Mutating an antibody Fv against a bacterial HEAT repeat protein

The target was a bacterial HEAT repeat domain-containing protein, with this sequence: MAMNLDLWIERLRHEDAMTCEEAYHGERPTGPDVLPRLIAELHTSPDGFTRGKFIELLGEMGDASVVPVLIRELNHPEHVARQWAVTALEQLGIPEGVAAATRHRALHPEDG

The starting design was an antibody Fv: VH: EVKLHQSGAELVNPGASVKISCKAPGYTFTDEYIEWVKQRPGHGLEWIGEIYPGNGFTNYNEKFKDKATFTADTSSNTAYMQLSSLTSDDSAVYYCAKDRFLYWGQGTTVTVSS VL: DIELTQSPSSMYASLGERVTITCKASQDIFGILNWFQQKPGKSPKTLIYHASKLHDGVPSRFSGSGSGQDYSLIISSLEFEDMGIYYCLQDVMLPVTFGGGTKLELK

Predicted structure:
Amino acid sequence: MAMNLDLWIERLRHEDAMTCEEAYHGERPTGPDVLPRLIAELHTSPDGFTRGKFIELLGEMGDASVVPVLIRELNHPEHVARQWAVTALEQLGIPEGVAAATRHRALHPEDG
Amino acid sequence: EVKLHQSGAELVNPGASVKISCKAPGYTFTDEYIEWVKQRPGHGLEWIGEIYPGNGFTNYNEKFKDKATFTADTSSNTAYMQLSSLTSDDSAVYYCAKDRFLYWGQGTTVTVSS
Amino acid sequence: DIELTQSPSSMYASLGERVTITCKASQDIFGILNWFQQKPGKSPKTLIYHASKLHDGVPSRFSGSGSGQDYSLIISSLEFEDMGIYYCLQDVMLPVTFGGGTKLELK
């Protein structure tokens, strides 16, 4: 039985951190709508912690098509989002993305 | 509803600089990027770049990197774009936008005299 | 840079007609596409965001659809005040890019 995408997103955004962590580590939805939905949620999430969770999920999904999206996150004003983006690009392992993460670490050592 | 108010039209000499303002409501000023866009007849719309007023972070379109400079003043809830070394190619209507282009300013016409 | 190609570049339509305007992206933009309207001498007004979500205060005759690289703006029944130029934009990848516009005129 596939996890409902709307419910999963609702739980990831929950004010209670434990509910968010349970959704992150639990059963995840599948199908062609998941990736576009995560990118849309990232696009509208100003909160660094919540935004970081969506960035982290994009990195774990292993889809190389999100490399340009994650490279844009290296320019995000929030430190947490930039750190998550570096980690996500390294986890994906795509040469262009890894090169961008390496350059970012050299130019912005405060991001980790 | 977010209302963005831009400064008035400018008539300027070649080689001069101009500074355009964009005032946003204070309760939302620091929450999202302020975007800057150029519109000319025959050239369509061009994204110049953006500033995050909360911490001053900027992203510039490479095409405009040496032309435009963004600043923000959180005490007046106003973002600024300065255009330098003006030429006739800089004559255009300039818009600010906010919240990922959900809200647009009224535009500021810059005319560089020949 | 992501190219957005709008079709048609201009069109005439009659009151009450269903109008469809398309925007094709040069690569997948994940449904992160806005539609906005601009009337002569007026500021742009956003109609649709995230491909299909109606912005506050926009009449329900406007709708959007699409995914991947192919997107459409639909006006279900054209009204006189709908004349103007319609643009798409993508805000998922830098630089932000715009379609060339579609001029809609009353027949």

All structures here were modelled, and every effect on binding is a prediction drawn from them, not a measurement. The prefixes H: and L: mark the binder's heavy and light chains, each numbered sequentially, while unprefixed residues belong to the target. Each candidate was compared with the parent, the best design up to that point.

The starting Fv lay across the target's helices and an adjoining loop. L:Phe30, L:Ile32 and L:His50 covered the helix running from Leu35 to His43, and CDR-L3 reached Pro68 and Arg72. H:Glu50 and L:Asp91 formed salt bridges with Arg72, while H:Arg100 rested against His43. H:Tyr33 and CDR-H2 gathered around Asn75, His76 and Pro77.

1. The first candidate combined H:D31Y, H:Y52F and H:F57D. H:Asp31, in CDR-H1, had no steady contact. In CDR-H2, H:Tyr52 packed against Pro77, and H:Phe57 against Asn75, His76, Pro77 and Arg82. Predicted affinity fell sharply relative to the parent. The variant could not be placed reliably on the target, so its contacts were unknown. Replacing a broad packing surface with a small charged group may have hurt, but no mutation could be singled out.

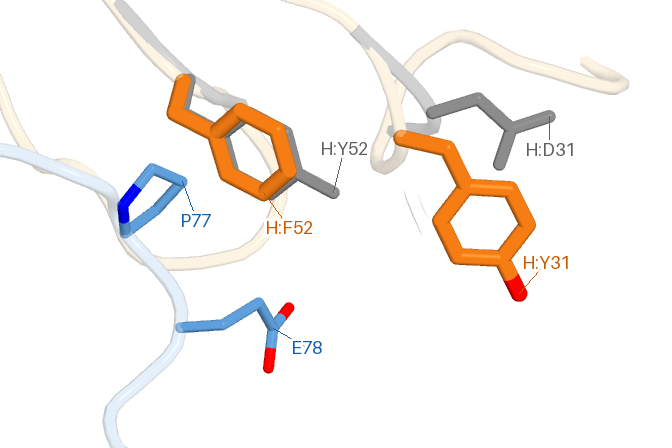
H:D31Y and H:Y52F near Pro77 and Glu78, overlaid on the parent's pose, with old side chains gray, new ones orange and target residues blue. Each close-up shows one of several predicted models, with close polar atoms joined by dashes; a bond that most other predictions lack is treated as absent in the text.

2. Next came H:N55Y, H:F57Y and L:V92K. H:Asn55 packed against Pro77 and hydrogen-bonded to its backbone, H:Phe57 lay along the same loop, and L:Val92 grazed Ile39, Val69 and Arg72. Together they were predicted to be a strongly affinity-reducing change. No dependable pose emerged. The tyrosines might have crowded the loop, or the lysine might have been repelled by Arg72.

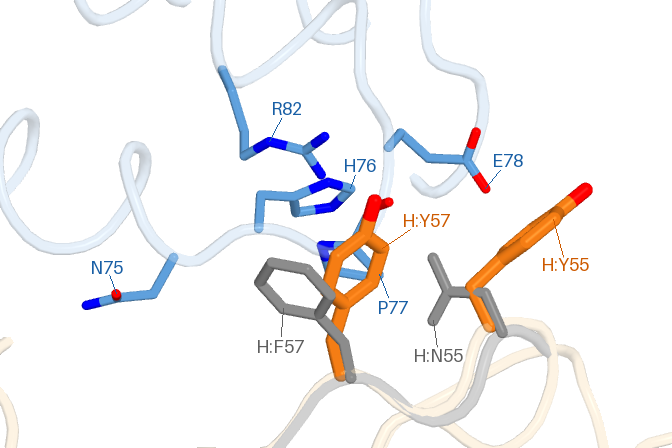
H:F57Y and H:N55Y overlaid on the parent's pose, beside Asn75 through Glu78 and Arg82.

3. This candidate carried H:D31L, H:N55S and L:H50K. H:Asp31 had no stable partner, H:Asn55 bonded to the Pro77 backbone, and L:His50, in CDR-L2, packed against Ala40 and hydrogen-bonded to His43. Modelled binding came out much weaker than for the parent, with no trustworthy pose. Serine has less reach than asparagine, and lysine lacks histidine's flat ring, so either could have disturbed an existing contact.

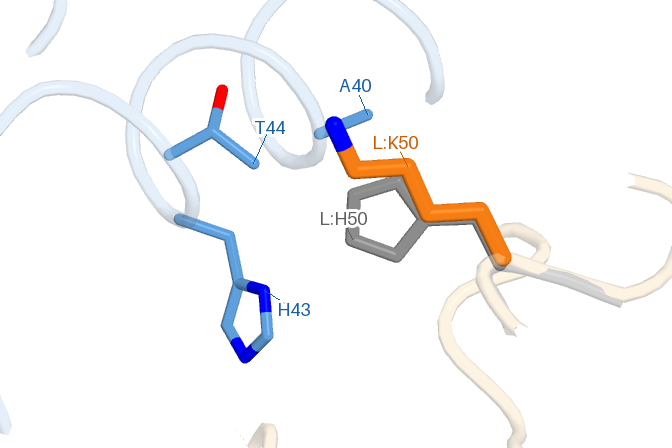
L:H50K overlaid on the parent's pose, near Ala40, His43 and Thr44.

4. H:Y33L was paired with H:R100N. H:Tyr33 hydrogen-bonded to the Asn75 backbone and packed against Pro77. H:Arg100, in CDR-H3, touched His43 but sat near the like charges of Arg51 and Arg72. Predicted affinity improved, and this candidate became the parent. H:Asn100 kept the packing and hydrogen-bonded to the backbone and side chain of His43, while H:Leu33 only brushed Arg72. H:Glu35 gained a salt bridge with Arg72, H:Tyr52 reached His76, and the H:Thr58 backbone bonded to Asn75. Meanwhile, H:Asn55 lost its bond to Pro77 and H:Phe57 its packing there. Relief of charge repulsion was a plausible reason for the gain, although the smaller leucine may also have let the surfaces settle together.

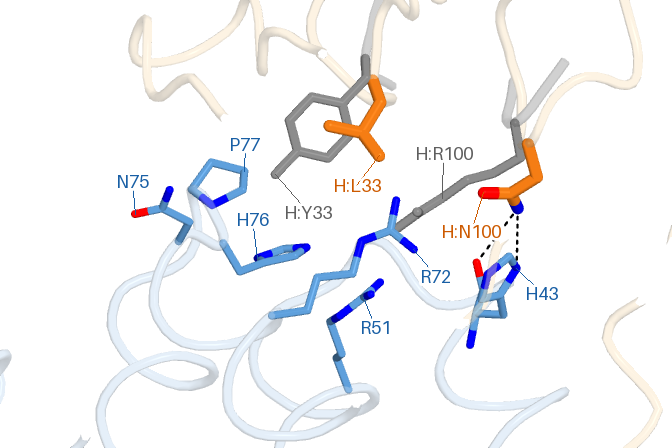
H:R100N and H:Y33L with His43, Arg51, Arg72 and Asn75 through Pro77.

5. The new parent received H:E35S, H:F57M and L:F30L. H:Glu35 formed a salt bridge with Arg72, H:Phe57 packed against Asn75 and Arg82, and L:Phe30, in CDR-L1, covered Leu35, Pro36, Ile39 and Ser65. These mutations were predicted to leave a much poorer binder, and the model found no convincing placement. Serine could not keep the salt bridge, and leucine offered less surface to a largely hydrophobic patch, but their separate costs were unknown.

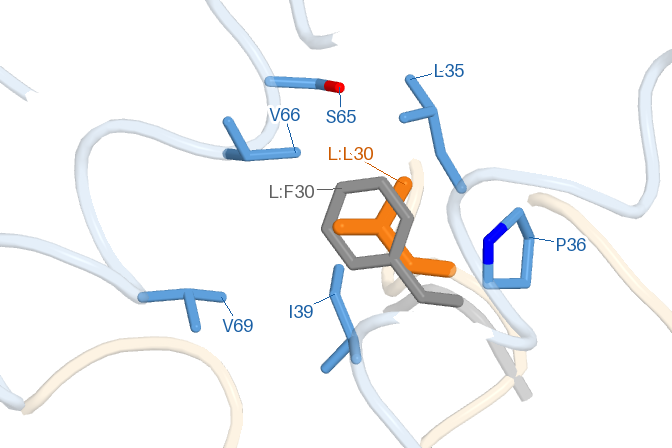
L:F30L near Leu35, Pro36, Ile39, Ser65 and Val69.

6. H:D31N was tried alone. The parent's H:Asp31 made only glancing contact with Pro46. The model indicated greatly improved binding, and the mutation was carried forward. H:Asn31 hydrogen-bonded to the Pro46 backbone and to Glu78, and packed against Pro46 and Pro77. H:Asn55 gained bonds to the backbone of Asn75 and His76, although H:Asn59 lost its bond to Asn75 and H:Asn100 lost some contact with His43. Asparagine is about the size of aspartate, but it is neutral and can donate hydrogen bonds. That probably suited a site offering a backbone carbonyl and an acidic side chain.

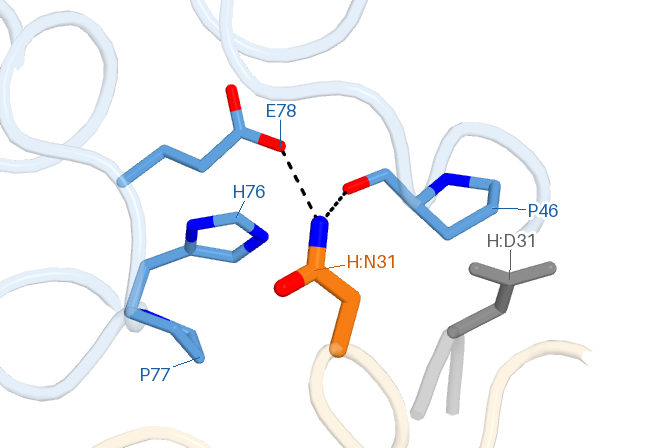
H:D31N beside Pro46, His76, Pro77 and Glu78.

7. H:N31R and H:E50R followed. H:Asn31 linked Pro46 with Glu78, and H:Glu50, in CDR-H2, formed a salt bridge with Arg72. Affinity was predicted to fall steeply. The pose shifted, leaving H:Arg31 without steady contact and H:Arg50 near the like charge of Arg72. H:Glu35 lost its salt bridge and H:Tyr52 left Asn75 and His76, while H:Asn55 and H:Phe57 regained contacts around Pro77. Charge reversal beside Arg72 was a likely contributor, and the long arginine at H:31 found no pairing with Glu78.

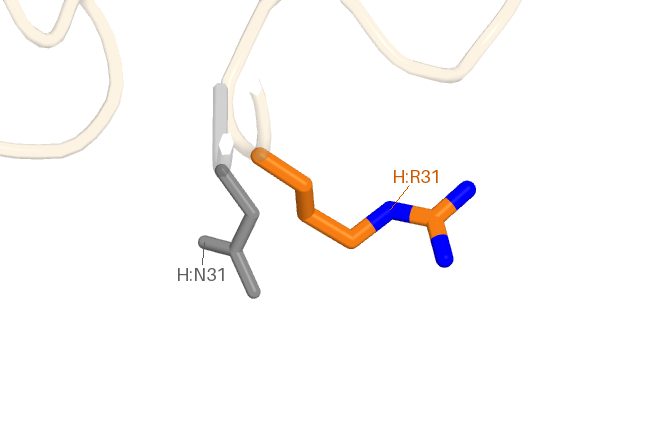
H:N31R, with the parent overlaid on the candidate's pose.

8. H:E35I and H:E50L placed hydrophobic side chains where glutamates had formed salt bridges with Arg72. The pair amounted to a strongly affinity-reducing change in the prediction. No reliable pose was obtained. Neither replacement could balance the charge of Arg72, which suggested that at least one of these acids mattered.

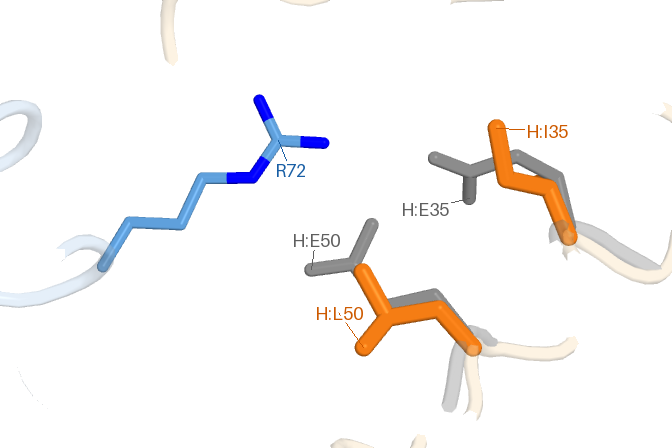
H:E50L and H:E35I overlaid on the parent's pose, next to Arg72.

9. L:D91G removed a side chain from CDR-L3. L:Asp91 engaged Arg72 through both a salt bridge and a hydrogen bond from its own backbone. Computed binding came out weaker than for the parent. L:Gly91 kept the backbone bond but lost the salt bridge. New contacts from H:Asn59 to Asn75 and from L:Val92 to His43 apparently did not make up for losing a polar partner for Arg72. Glycine may also have loosened the loop.

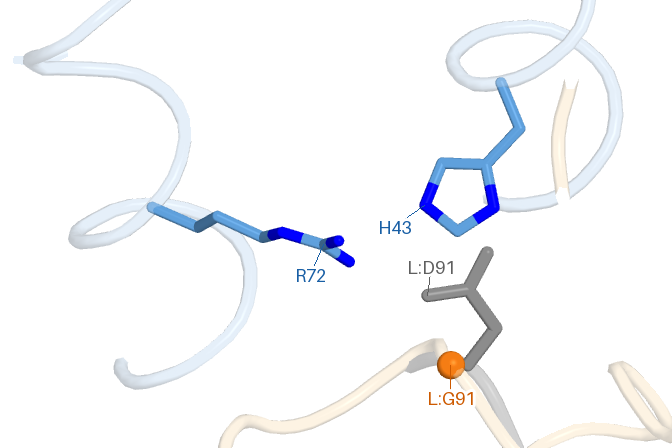
L:D91G with His43 and Arg72.

10. This candidate joined H:F57N, L:G31S and L:M93L. H:Phe57 now packed against Asn75 and His108, L:Gly31 had no steady contact, and L:Met93 lay against Pro68. Affinity was predicted to improve, and all three mutations passed into the next parent. H:Asn57 still packed against Asn75 and added a hydrogen bond to its backbone. L:Ser31 grazed Pro36, and L:Leu93 kept the Pro68 contact. Elsewhere, H:Asn31 packed against Glu78 and H:Asn59 bonded to Asn75 again. Richer hydrogen bonding around Asn75 may have explained the gain, though credit could not be divided among the mutations.

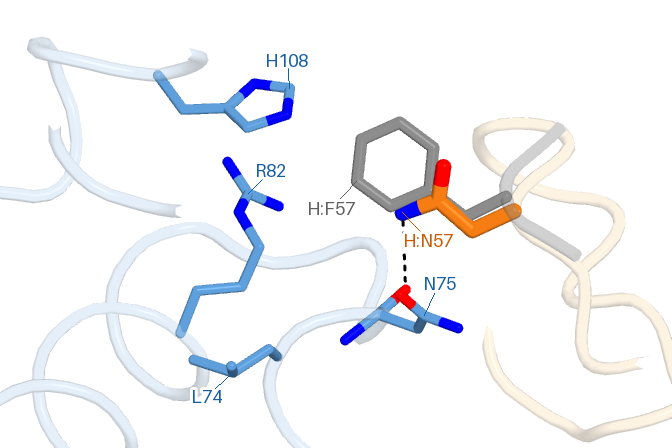
H:F57N near Leu74, Asn75, Arg82 and His108.

11. H:N100E, L:I32F and L:V96F were introduced together. H:Asn100 packed against His43 and bonded to its backbone, L:Ile32 packed against Ile39 and Ala40, and L:Val96 lightly touched Arg72. Against the parent, the result was predicted to be a far poorer binder, and its pose was unresolved. The phenylalanines may have overfilled their spaces, and glutamate's side chain could not have donated a hydrogen bond to a backbone carbonyl as an amide can.

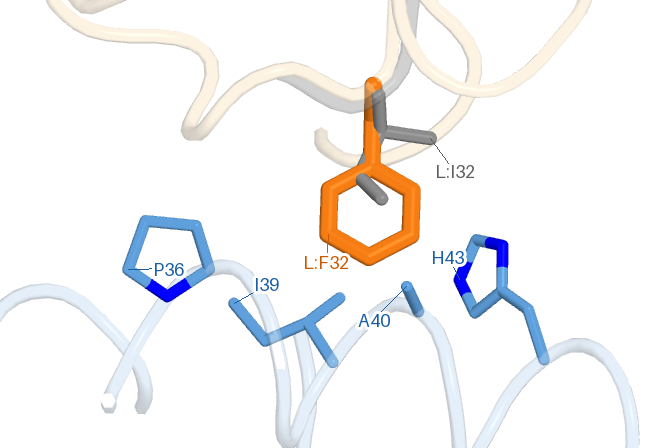
L:I32F overlaid on the parent's pose, near Pro36, Ile39, Ala40 and His43.

12. L:S31W changed a CDR-L1 serine that only skimmed Pro36. The model reported severely impaired binding. Without a credible pose, there were no contacts to explain this. One possibility was that tryptophan's broad, rigid ring could not fit beside the target helix without disturbing the neighbouring L:Phe30 and L:Ile32.

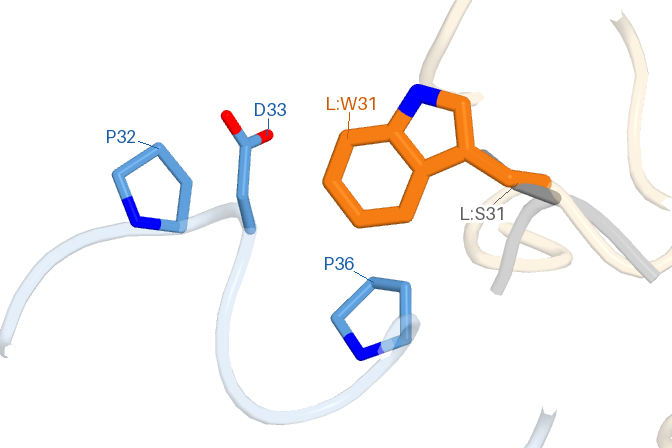
L:S31W overlaid on the parent's pose, beside Pro32, Asp33 and Pro36.

13. H:N31D restored the starting residue where H:Asn31 packed against and hydrogen-bonded to Pro46 and Glu78. Predicted affinity dropped sharply relative to the parent. H:Asp31 kept only a faint contact with Pro46. Mirroring candidate 6, this supported the inference that the site favored a neutral hydrogen-bond donor over a negative charge near Glu78.

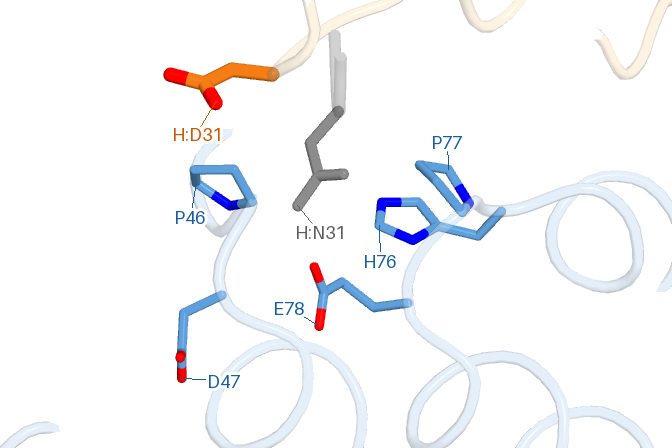
H:N31D with Pro46, Asp47, His76, Pro77 and Glu78.

14. L:S31R was combined with L:D91N. L:Ser31 brushed Pro36, and L:Asp91 held Arg72 by a salt bridge and a backbone hydrogen bond. The change was predicted to be roughly affinity-neutral, so the parent was retained. L:Arg31 packed against Pro36, perhaps because a flexible side chain could adapt where tryptophan could not. L:Asn91 kept the backbone bond and replaced the salt bridge with a hydrogen bond, while H:Asn100 lost its bond to the His43 backbone. A polar side chain may have sufficed at L:91, or the extra packing may have offset a loss.

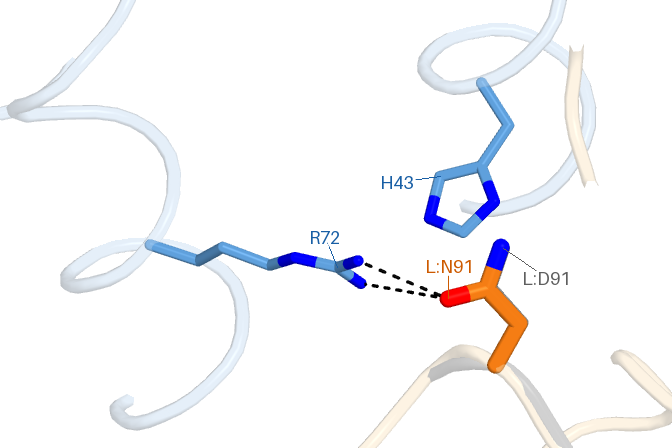
L:D91N beside His43 and Arg72.

15. H:Y52I was tried with L:L94S. H:Tyr52 lay across Asn75, His76 and Pro77, and L:Leu94 packed against Arg72. Binding was computed to be much weaker than for the parent. H:Ile52 touched Pro77 and Glu78 instead, and L:Ser94 still met Arg72. H:Leu33, H:Asn59 and L:Phe30 gained some packing, but H:Asn31 lost its hold on Pro46 and its bond to Glu78. The tyrosine may have helped align the loop with H:Asn31, although a cost from the serine could not be excluded.

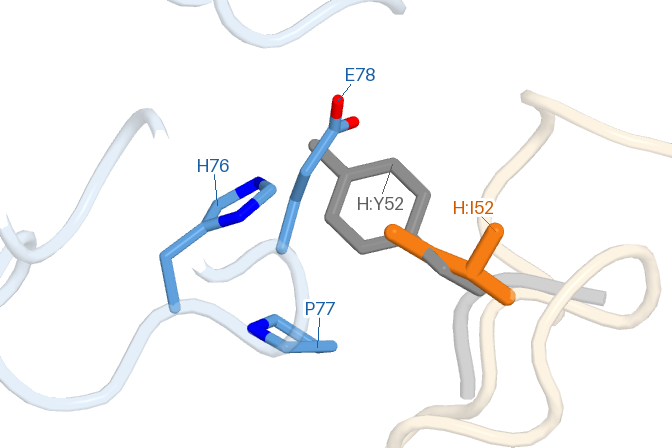
H:Y52I near His76, Pro77 and Glu78, with the parent overlaid on the candidate's pose.

The best design overall was candidate 10, carrying H:D31N, H:Y33L, H:F57N, H:R100N, L:G31S and L:M93L. It had a confidently modelled interface and was predicted to bind far better than the starting Fv.

Its sequence was: VH: EVKLHQSGAELVNPGASVKISCKAPGYTFTNELIEWVKQRPGHGLEWIGEIYPGNGNTNYNEKFKDKATFTADTSSNTAYMQLSSLTSDDSAVYYCAKDNFLYWGQGTTVTVSS VL: DIELTQSPSSMYASLGERVTITCKASQDIFSILNWFQQKPGKSPKTLIYHASKLHDGVPSRFSGSGSGQDYSLIISSLEFEDMGIYYCLQDVLLPVTFGGGTKLELK

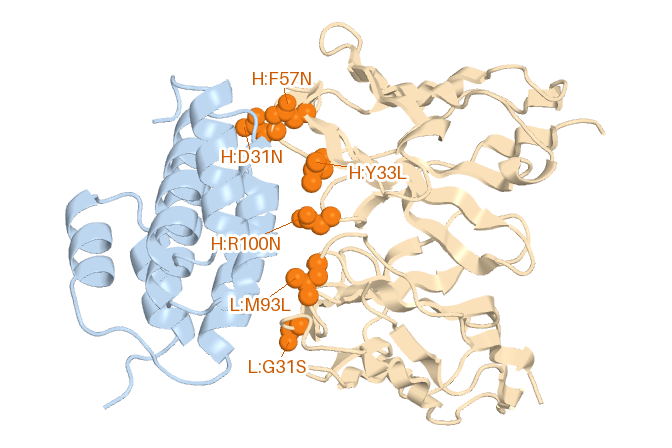
The final complex, with the target pale blue, the binder pale orange and side chains that differ from the start shown as orange spheres.

Against this target, the predictions favored a small neutral hydrogen-bond donor at H:31, between Pro46 and Glu78, where asparagine gave the clearest isolated gain. They also favored acidic partners for Arg72 at H:35 and H:50, with aspartate or possibly asparagine at L:91. With less certainty, since these positions changed only alongside others, they favored asparagines at H:55 and H:57 for the backbone around Asn75, tyrosine at H:52 over that loop, and asparagine at H:100 against His43. Hydrophobic side chains at L:30, L:32, L:93 and L:94 completed the modelled interface along the helices. The predictions argued against aspartate at H:31, tryptophan at L:31 and glycine at L:91, and, more tentatively, against positive charge near Arg72 or hydrophobic replacements for its acidic partners.